The target is NrdH-redoxin from Ideonella.

Target sequence: MPVSGRGGRVDPASLPVTLRPVVSRYPVTLYTASGCGPCDQGRSLLLQRGIPFVEKSVNTDEDAQALAQLSGDRNLPVLSIGSQQLKGFQSKDWHGYLDAAGYPQSSTLGPGYRNPAPSPLAIPKPAPAPAQPRQPEAAAPRPAPSDPNAPKIRF

Starting minibinder sequence: MSKLYELFTKEEQKYFERKMKKSPKYRKYFEKKLKQVENGDLEIEDLAANLAFKPDDGIPNNEDYKVAKKVVERIKKRLKQ

Predicted complex (target, then binder):
Amino acid sequence: MPVSGRGGRVDPASLPVTLRPVVSRYPVTLYTASGCGPCDQGRSLLLQRGIPFVEKSVNTDEDAQALAQLSGDRNLPVLSIGSQQLKGFQSKDWHGYLDAAGYPQSSTLGPGYRNPAPSPLAIPKPAPAPAQPRQPEAAAPRPAPSDPNAPKIRF
Amino acid sequence: MSKLYELFTKEEQKYFERKMKKSPKYRKYFEKKLKQVENGDLEIEDLAANLAFKPDDGIPNNEDYKVAKKVVERIKKRLKQ
């Protein structure tokens, strides 16, 4: 089975060898929403410069909550470069941080390179709705097993 | 307001004046961004994205972006860049 776009990961084997260490150390993620012109502009910058990146879409309330937890608000676009987050689109800032991370000034990607498809930021929890039998401690009324801090310990 | 603002149409000025009237913080931000473009600190191509990004409310407004993008493209064409 082909490697699915499971949340969109950049495949290191698809990269020029010289780019692999940079991408490993400073992975790039772009956070976008449907109908977001500034997001489209940011995406174009990354594509034109040939930056391998993962795109996370923020369209549902759950996505927006996840973005707020991650970046502190719901501003879009957000560009994550390694641990650094840039909120809002400014081409000089984006290029400057990409430069500092060691990305080439222009694309070294082959003509067939394709970034992973966008995927939702708040990936639905693969909640084992199958009610994996938690150890029967206080199954609690209506347990929101949404908190896997859960005393159920499959491991 | 910067000289760049004089290149907005009357309708575009009215659109943004309504937003600036509702938010003094946005007015200050708007004026700053126009000045940054005039000074070369912000690329003209980035202006629309920046005017849609609000300091008070993080959710981008696509209508703001569309209006500002038309302004940017017309200004670029008039300046023959």

Every structure and binding effect described here is computed, not measured.

The first variant combines E45→D, F53→K and P60→T. The binder's E45, in helix 4, hydrogen-bonds through its backbone to target Q41, while loop residue F53 rests against target N75 and G88, and loop residue P60 against target C36 and L76. With these substitutions, predicted binding appears greatly diminished. No reliable pose emerges; placing a charge at position 53 may contribute, but the three effects cannot be separated.

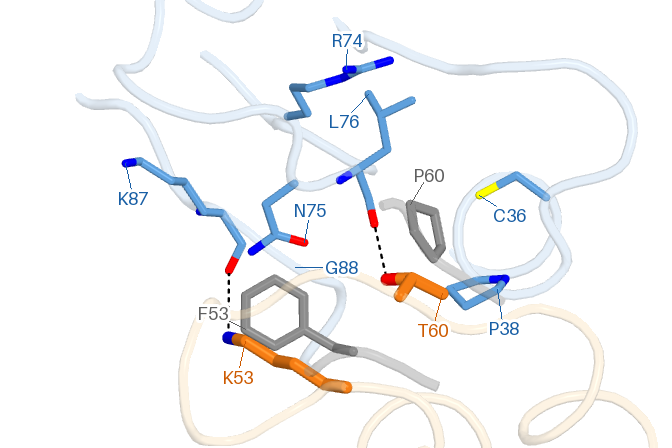
P60→T and F53→K near target C36, N75, L76 and G88, with old side chains gray, new ones orange and target residues blue. In every panel, a dashed line is a polar contact in that particular model; the text follows the consensus of the predictions, so the two can differ.

Again from the starting design, G58→L and P60→L alter the loop, and N62→E alters helix 5. G58 grazes target R74, N75 and L76, P60 meets target C36 and L76, and N62 touches target G35 and hydrogen-bonds to the target's G37 backbone. This variant's predicted affinity decreases sharply. It cannot be placed with confidence, perhaps because the longer side chains crowd a close approach.

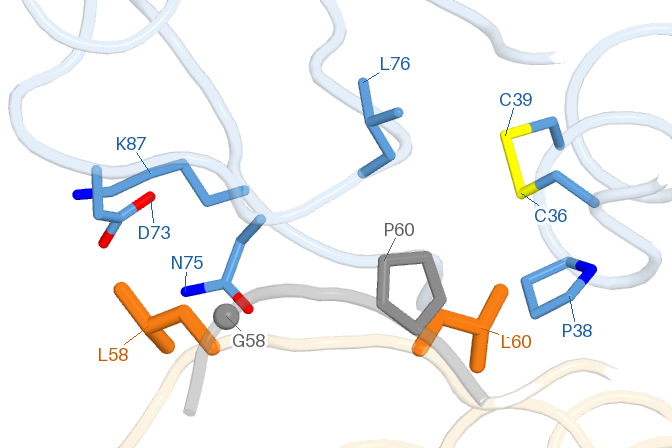
G58→L and P60→L, overlaid on the earlier pose, near target C36, N75 and L76.

Next, K33→Q changes a helix 3 residue that brushes target Q90, while G58→T and P60→L change the loop beside target L76. Introducing them lowers the binder's expected affinity substantially. No dependable complex is found, possibly because the loop needs glycine's flexibility at position 58.

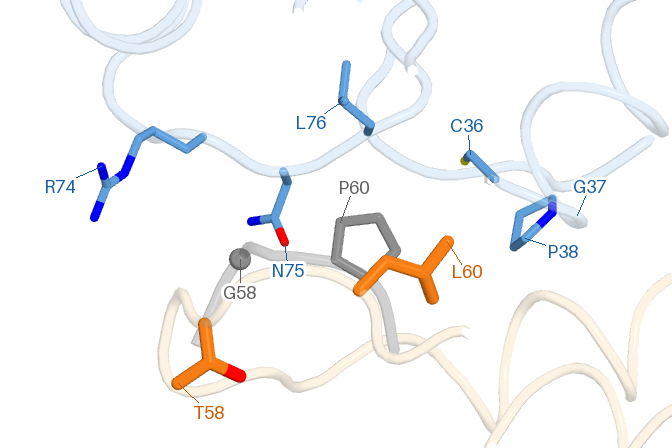
P60→L and G58→T, overlaid on the earlier pose, near target C36, R74, N75 and L76.

A49→S replaces a helix 4 residue nestled against target P38 and F89, and comes with F53→L and P60→D, facing target N75 and L76 respectively. The result is a large predicted regression from the best design so far. The pose is unresolved, and moving polar groups against nonpolar surfaces is a plausible cost.

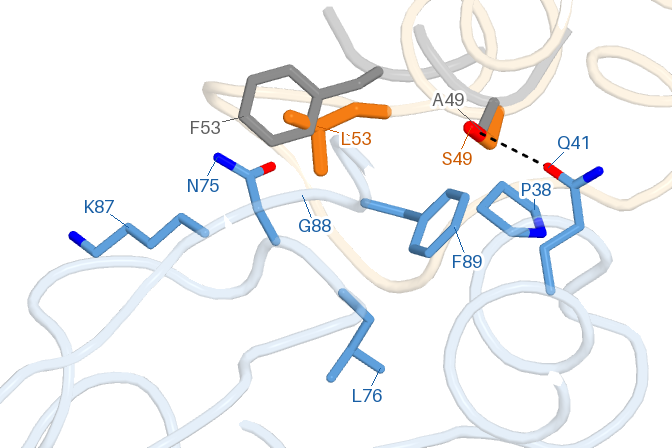
F53→L and A49→S near target P38, N75, G88 and F89.

Y65→F removes only a hydroxyl from helix 5, where the tyrosine lies against target G37 and P38 and hydrogen-bonds to target Q41. This substitution strongly disfavors modelled binding. No convincing pose remains, suggesting that the ring's hydrogen bond matters alongside its packing.

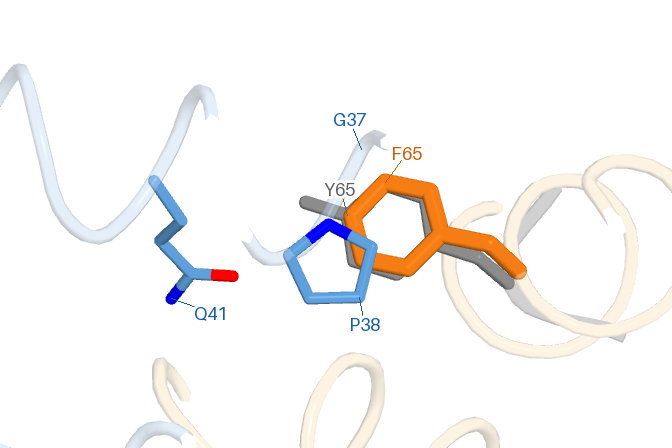
Y65→F, overlaid on the earlier pose, near target G37, P38 and Q41.

Another variant joins Y65→F to L42→Q and E43→L, at loop positions touching target Q90 and K92 respectively. In their presence, predicted binding appears much weaker. The binder finds no clear placement, and losing the tyrosine hydroxyl could alone account for that.

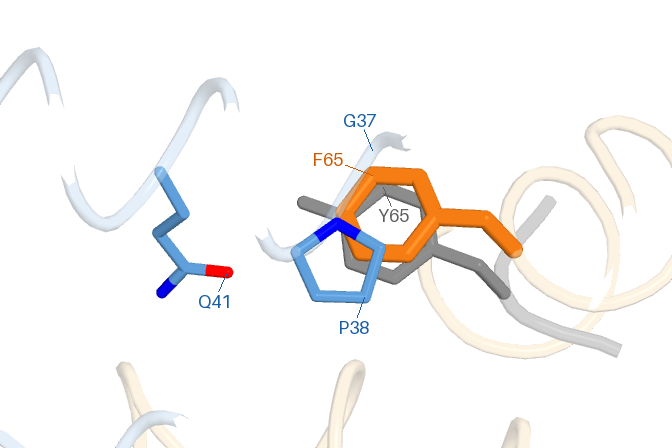
Y65→F in this combination, overlaid on the earlier pose, beside target G37, P38 and Q41.

K54→S and I59→D change loop residues that skim target N75 and R74 respectively, while N62→T replaces a partner of the target's G37 backbone. The variant's computed affinity falls steeply. There is no trustworthy pose to inspect, but threonine may be unable to reproduce asparagine's hydrogen bond.

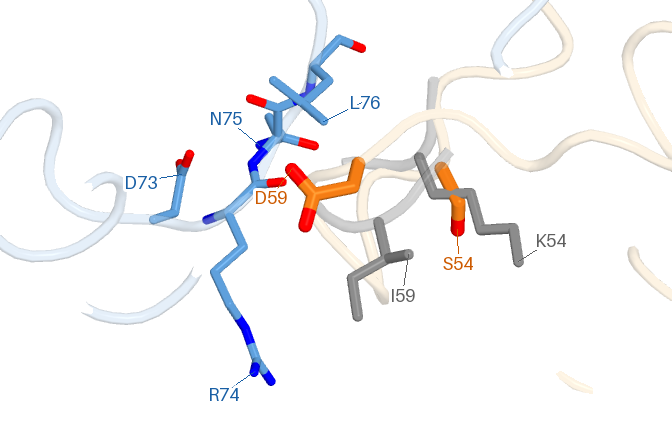
I59→D and K54→S, overlaid on the earlier pose, near target D73, R74 and N75.

E43→R reverses the charge of the loop residue lying against target K92. Introducing it greatly lowers predicted affinity. The complex becomes uncertain, as might follow from repulsion between arginine and the target's lysine.

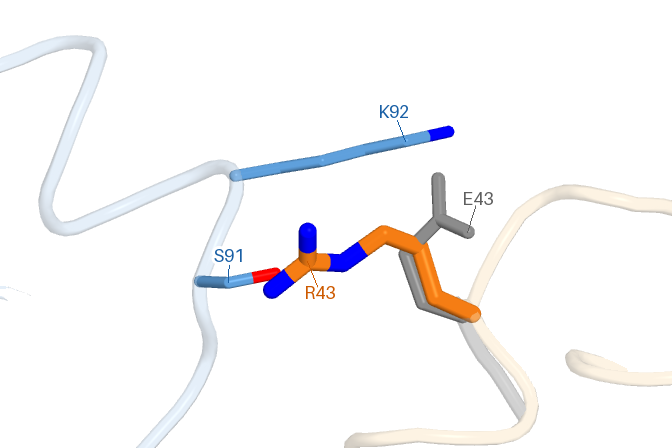
E43→R, overlaid on the earlier pose, near target S91 and K92.

F53→M exchanges the loop's aromatic ring, beside target N75 and G88, for a flexible nonpolar chain. This is a predicted improvement on the best design so far, and it is carried forward. M53 keeps the contact with target G88 and touches target P38 in place of N75. Methionine may let the loop settle closer, since binder G58 now hydrogen-bonds through its backbone to target N75 and L76.

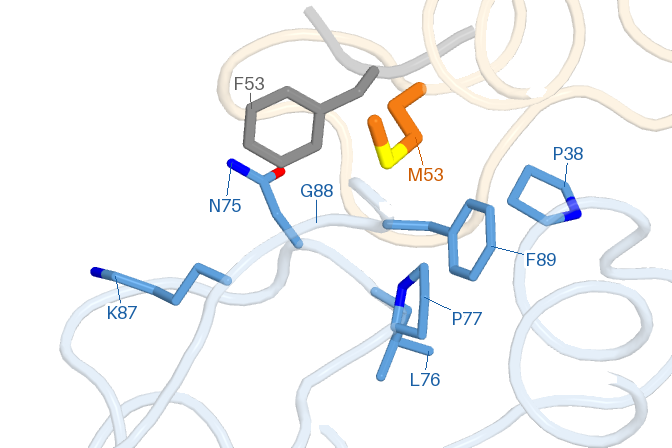
F53→M near target P38, N75 and G88.

On that background come A49→F, G58→I and P60→Y. A49 faces target P38 and F89, G58 makes the backbone bonds just described, and P60 touches target C36, P38 and L76. Together, these interface substitutions heavily disfavor predicted binding. No credible pose results, probably because so much added bulk cannot fit.

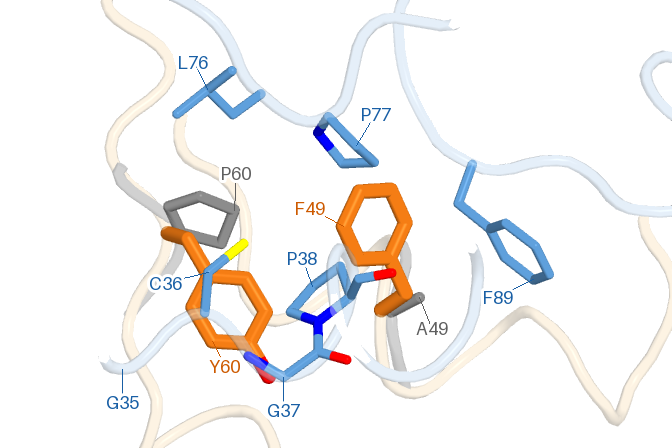
A49→F and P60→Y, overlaid on the earlier pose, near target C36, P38, L76 and F89.

The next variant carries D46→S, A49→D and M53→Y. D46, in helix 4, contacts target F89, Q90 and S91, hydrogen-bonding to the serine's side chain and backbone; A49 and M53 both touch target P38. With these changes, modelled binding appears severely diminished. The placement is unreliable; serine may fall short of aspartate's partners, and a buried charge at position 49 is likely costly.

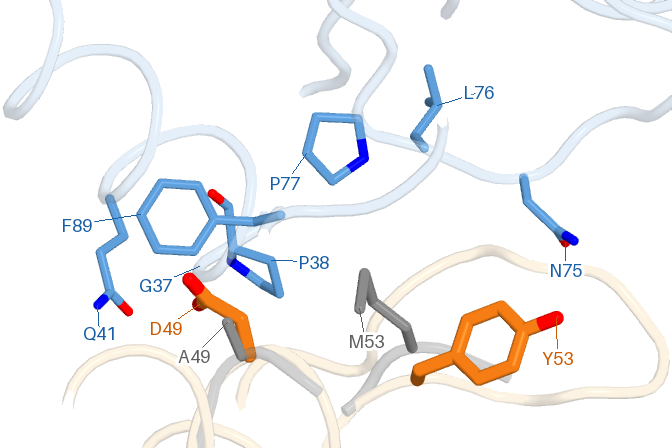
M53→Y and A49→D, overlaid on the earlier pose, near target P38, N75 and F89.

K54→N, P60→T and Y65→W come next. K54 only grazes target N75, P60 leans on target C36, P38 and L76, and Y65 covers target G37 and P38 while bonding to target Q41. This variant's predicted affinity increases greatly, and all three substitutions are kept.

The N54 backbone now hydrogen-bonds to target N75. T60 bonds to that asparagine through both backbone and side chain, and also to the target's L76 backbone. W65 preserves the ring packing and the bond to target Q41, as its indole can donate a hydrogen bond where phenylalanine cannot. Elsewhere, binder N50 gains a bond to target Q90 and binder M53 shifts from target P38 to N75 and K87, while binder A52 loses contact with target P38 and binder G58 loses its bond to target N75. The new polar network plausibly explains the gain, but no substitution is isolated, and P60→T also appears in the poorly faring first variant.

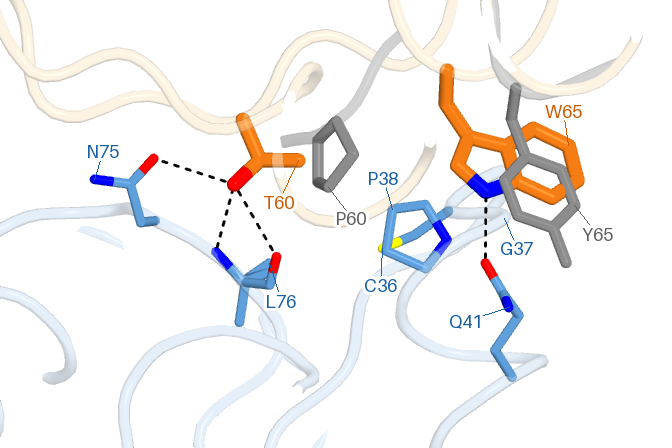
P60→T and Y65→W near target G37, P38, Q41, N75 and L76.

E45→D, now alone, shortens the helix 4 residue whose backbone bonds to target Q41. Introducing it leaves predicted affinity about the same, and it is not adopted here. The bond persists, presumably because it does not depend on side-chain length.

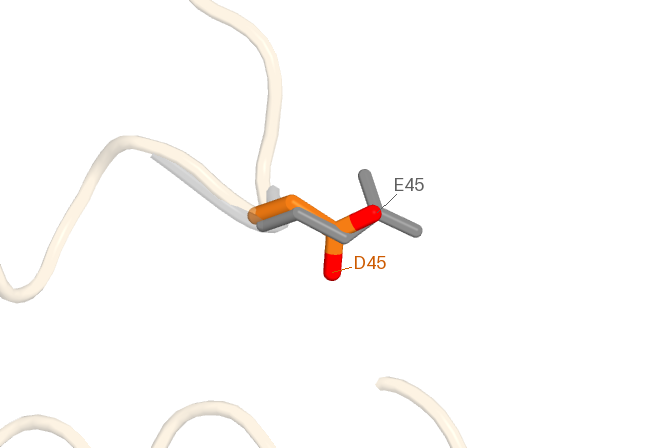
E45→D, with no target residue close enough to be drawn.

A48→P alters a helix 4 position with no lasting target contact. The prediction is a large step back from the best design so far. P48 also makes no steady contact, but binder G40 loses its bond to target K92, and binder D46 and N50 lose their packing and hydrogen bond, respectively, with target F89, although binder T60 gains contact with target P38. Proline lacks the backbone NH that a helix relies on, so it probably distorts this one.

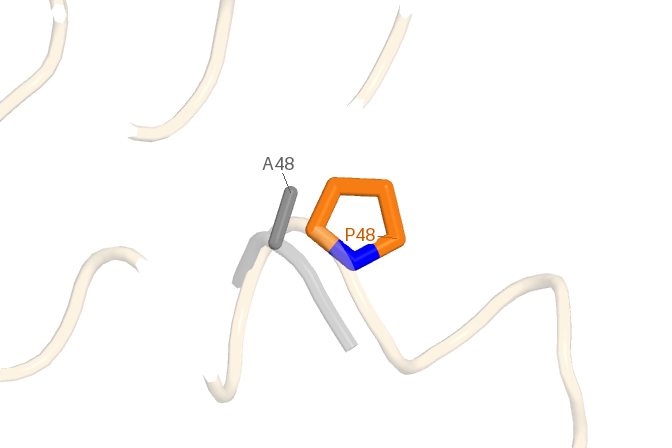
A48→P, with no target residue near enough to show.

E45→I, N50→L and I59→Q are then combined. E45 makes its backbone bond to target Q41, N50 in helix 4 bonds to target Q90 and the target's F89 backbone, and I59 rests against target R74. These substitutions in the binding region strongly disfavor computed binding. The binder takes a different pose, with I45 against target Y26, Y97, A100 and A101, and neither L50 nor Q59 steadily engaged. Removing polar anchors while exposing a greasy side chain may encourage the move.

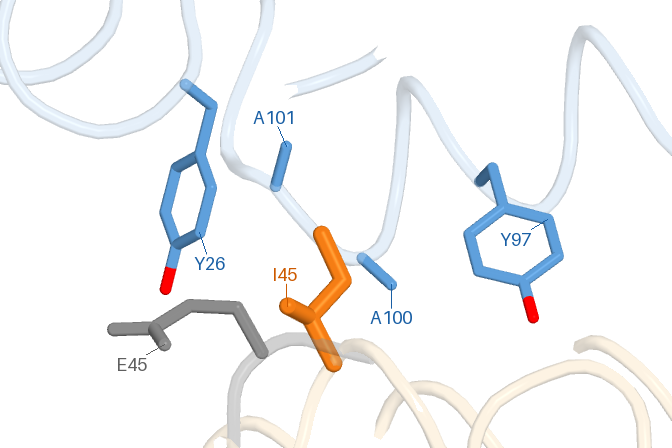
E45→I near target Y26, Y97, A100 and A101, with the old binder overlaid on the new pose.

T9→S and D57→Q, at loop positions without persistent target contacts, accompany E45→D beside target Q41. In their presence, predicted binding appears enhanced, and all three are kept. D45 retains the backbone bond, while S9 and Q57 make no steady contact, so these residues' contacts do not explain the gain.

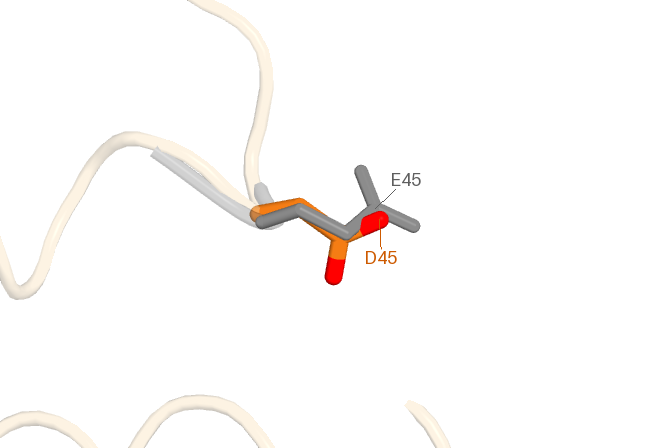
E45→D in this combination, with no target residue within drawing range.

This variant is the best overall, with predicted binding far better than the starting design's. It carries T9→S, E45→D, F53→M, K54→N, D57→Q, P60→T and Y65→W.

Final sequence: MSKLYELFSKEEQKYFERKMKKSPKYRKYFEKKLKQVENGDLEIDDLAANLAMNPDQGITNNEDWKVAKKVVERIKKRLKQ

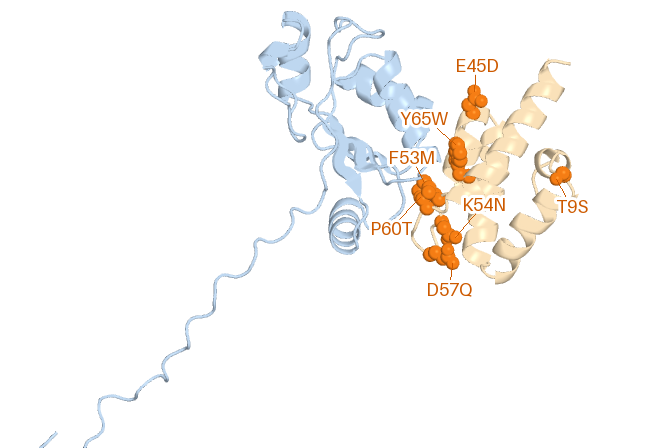
The whole final complex, with the target pale blue, the binder pale orange and side chains that differ from the start as orange spheres.

Against this target, the predictions favor an intact binder helix 4, with polar D46 and N50 hydrogen-bonding along target F89 to S91 and a small nonpolar A49 against target P38 and F89. Nearby, binder L42 meets target Q90, and acidic E43 meets target K92. In the loop after helix 4, they favor flexible, nonpolar M53, glycine at 58, I59 against target R74, and N54 and T60 bonding around target N75, the latter pair favored in combination with W65. In helix 5, they favor N62 reaching the target backbone at G35 and G37, and an aromatic residue at 65 that can hydrogen-bond to target Q41.

The clearest things to avoid in the binder are arginine at 43, proline at 48 and phenylalanine at 65. Less certainly, because they come only in combinations, the predictions also discourage bulk or polarity at 49, larger residues at 58, and replacing the hydrogen-bonding side chains at 46, 50 and 62.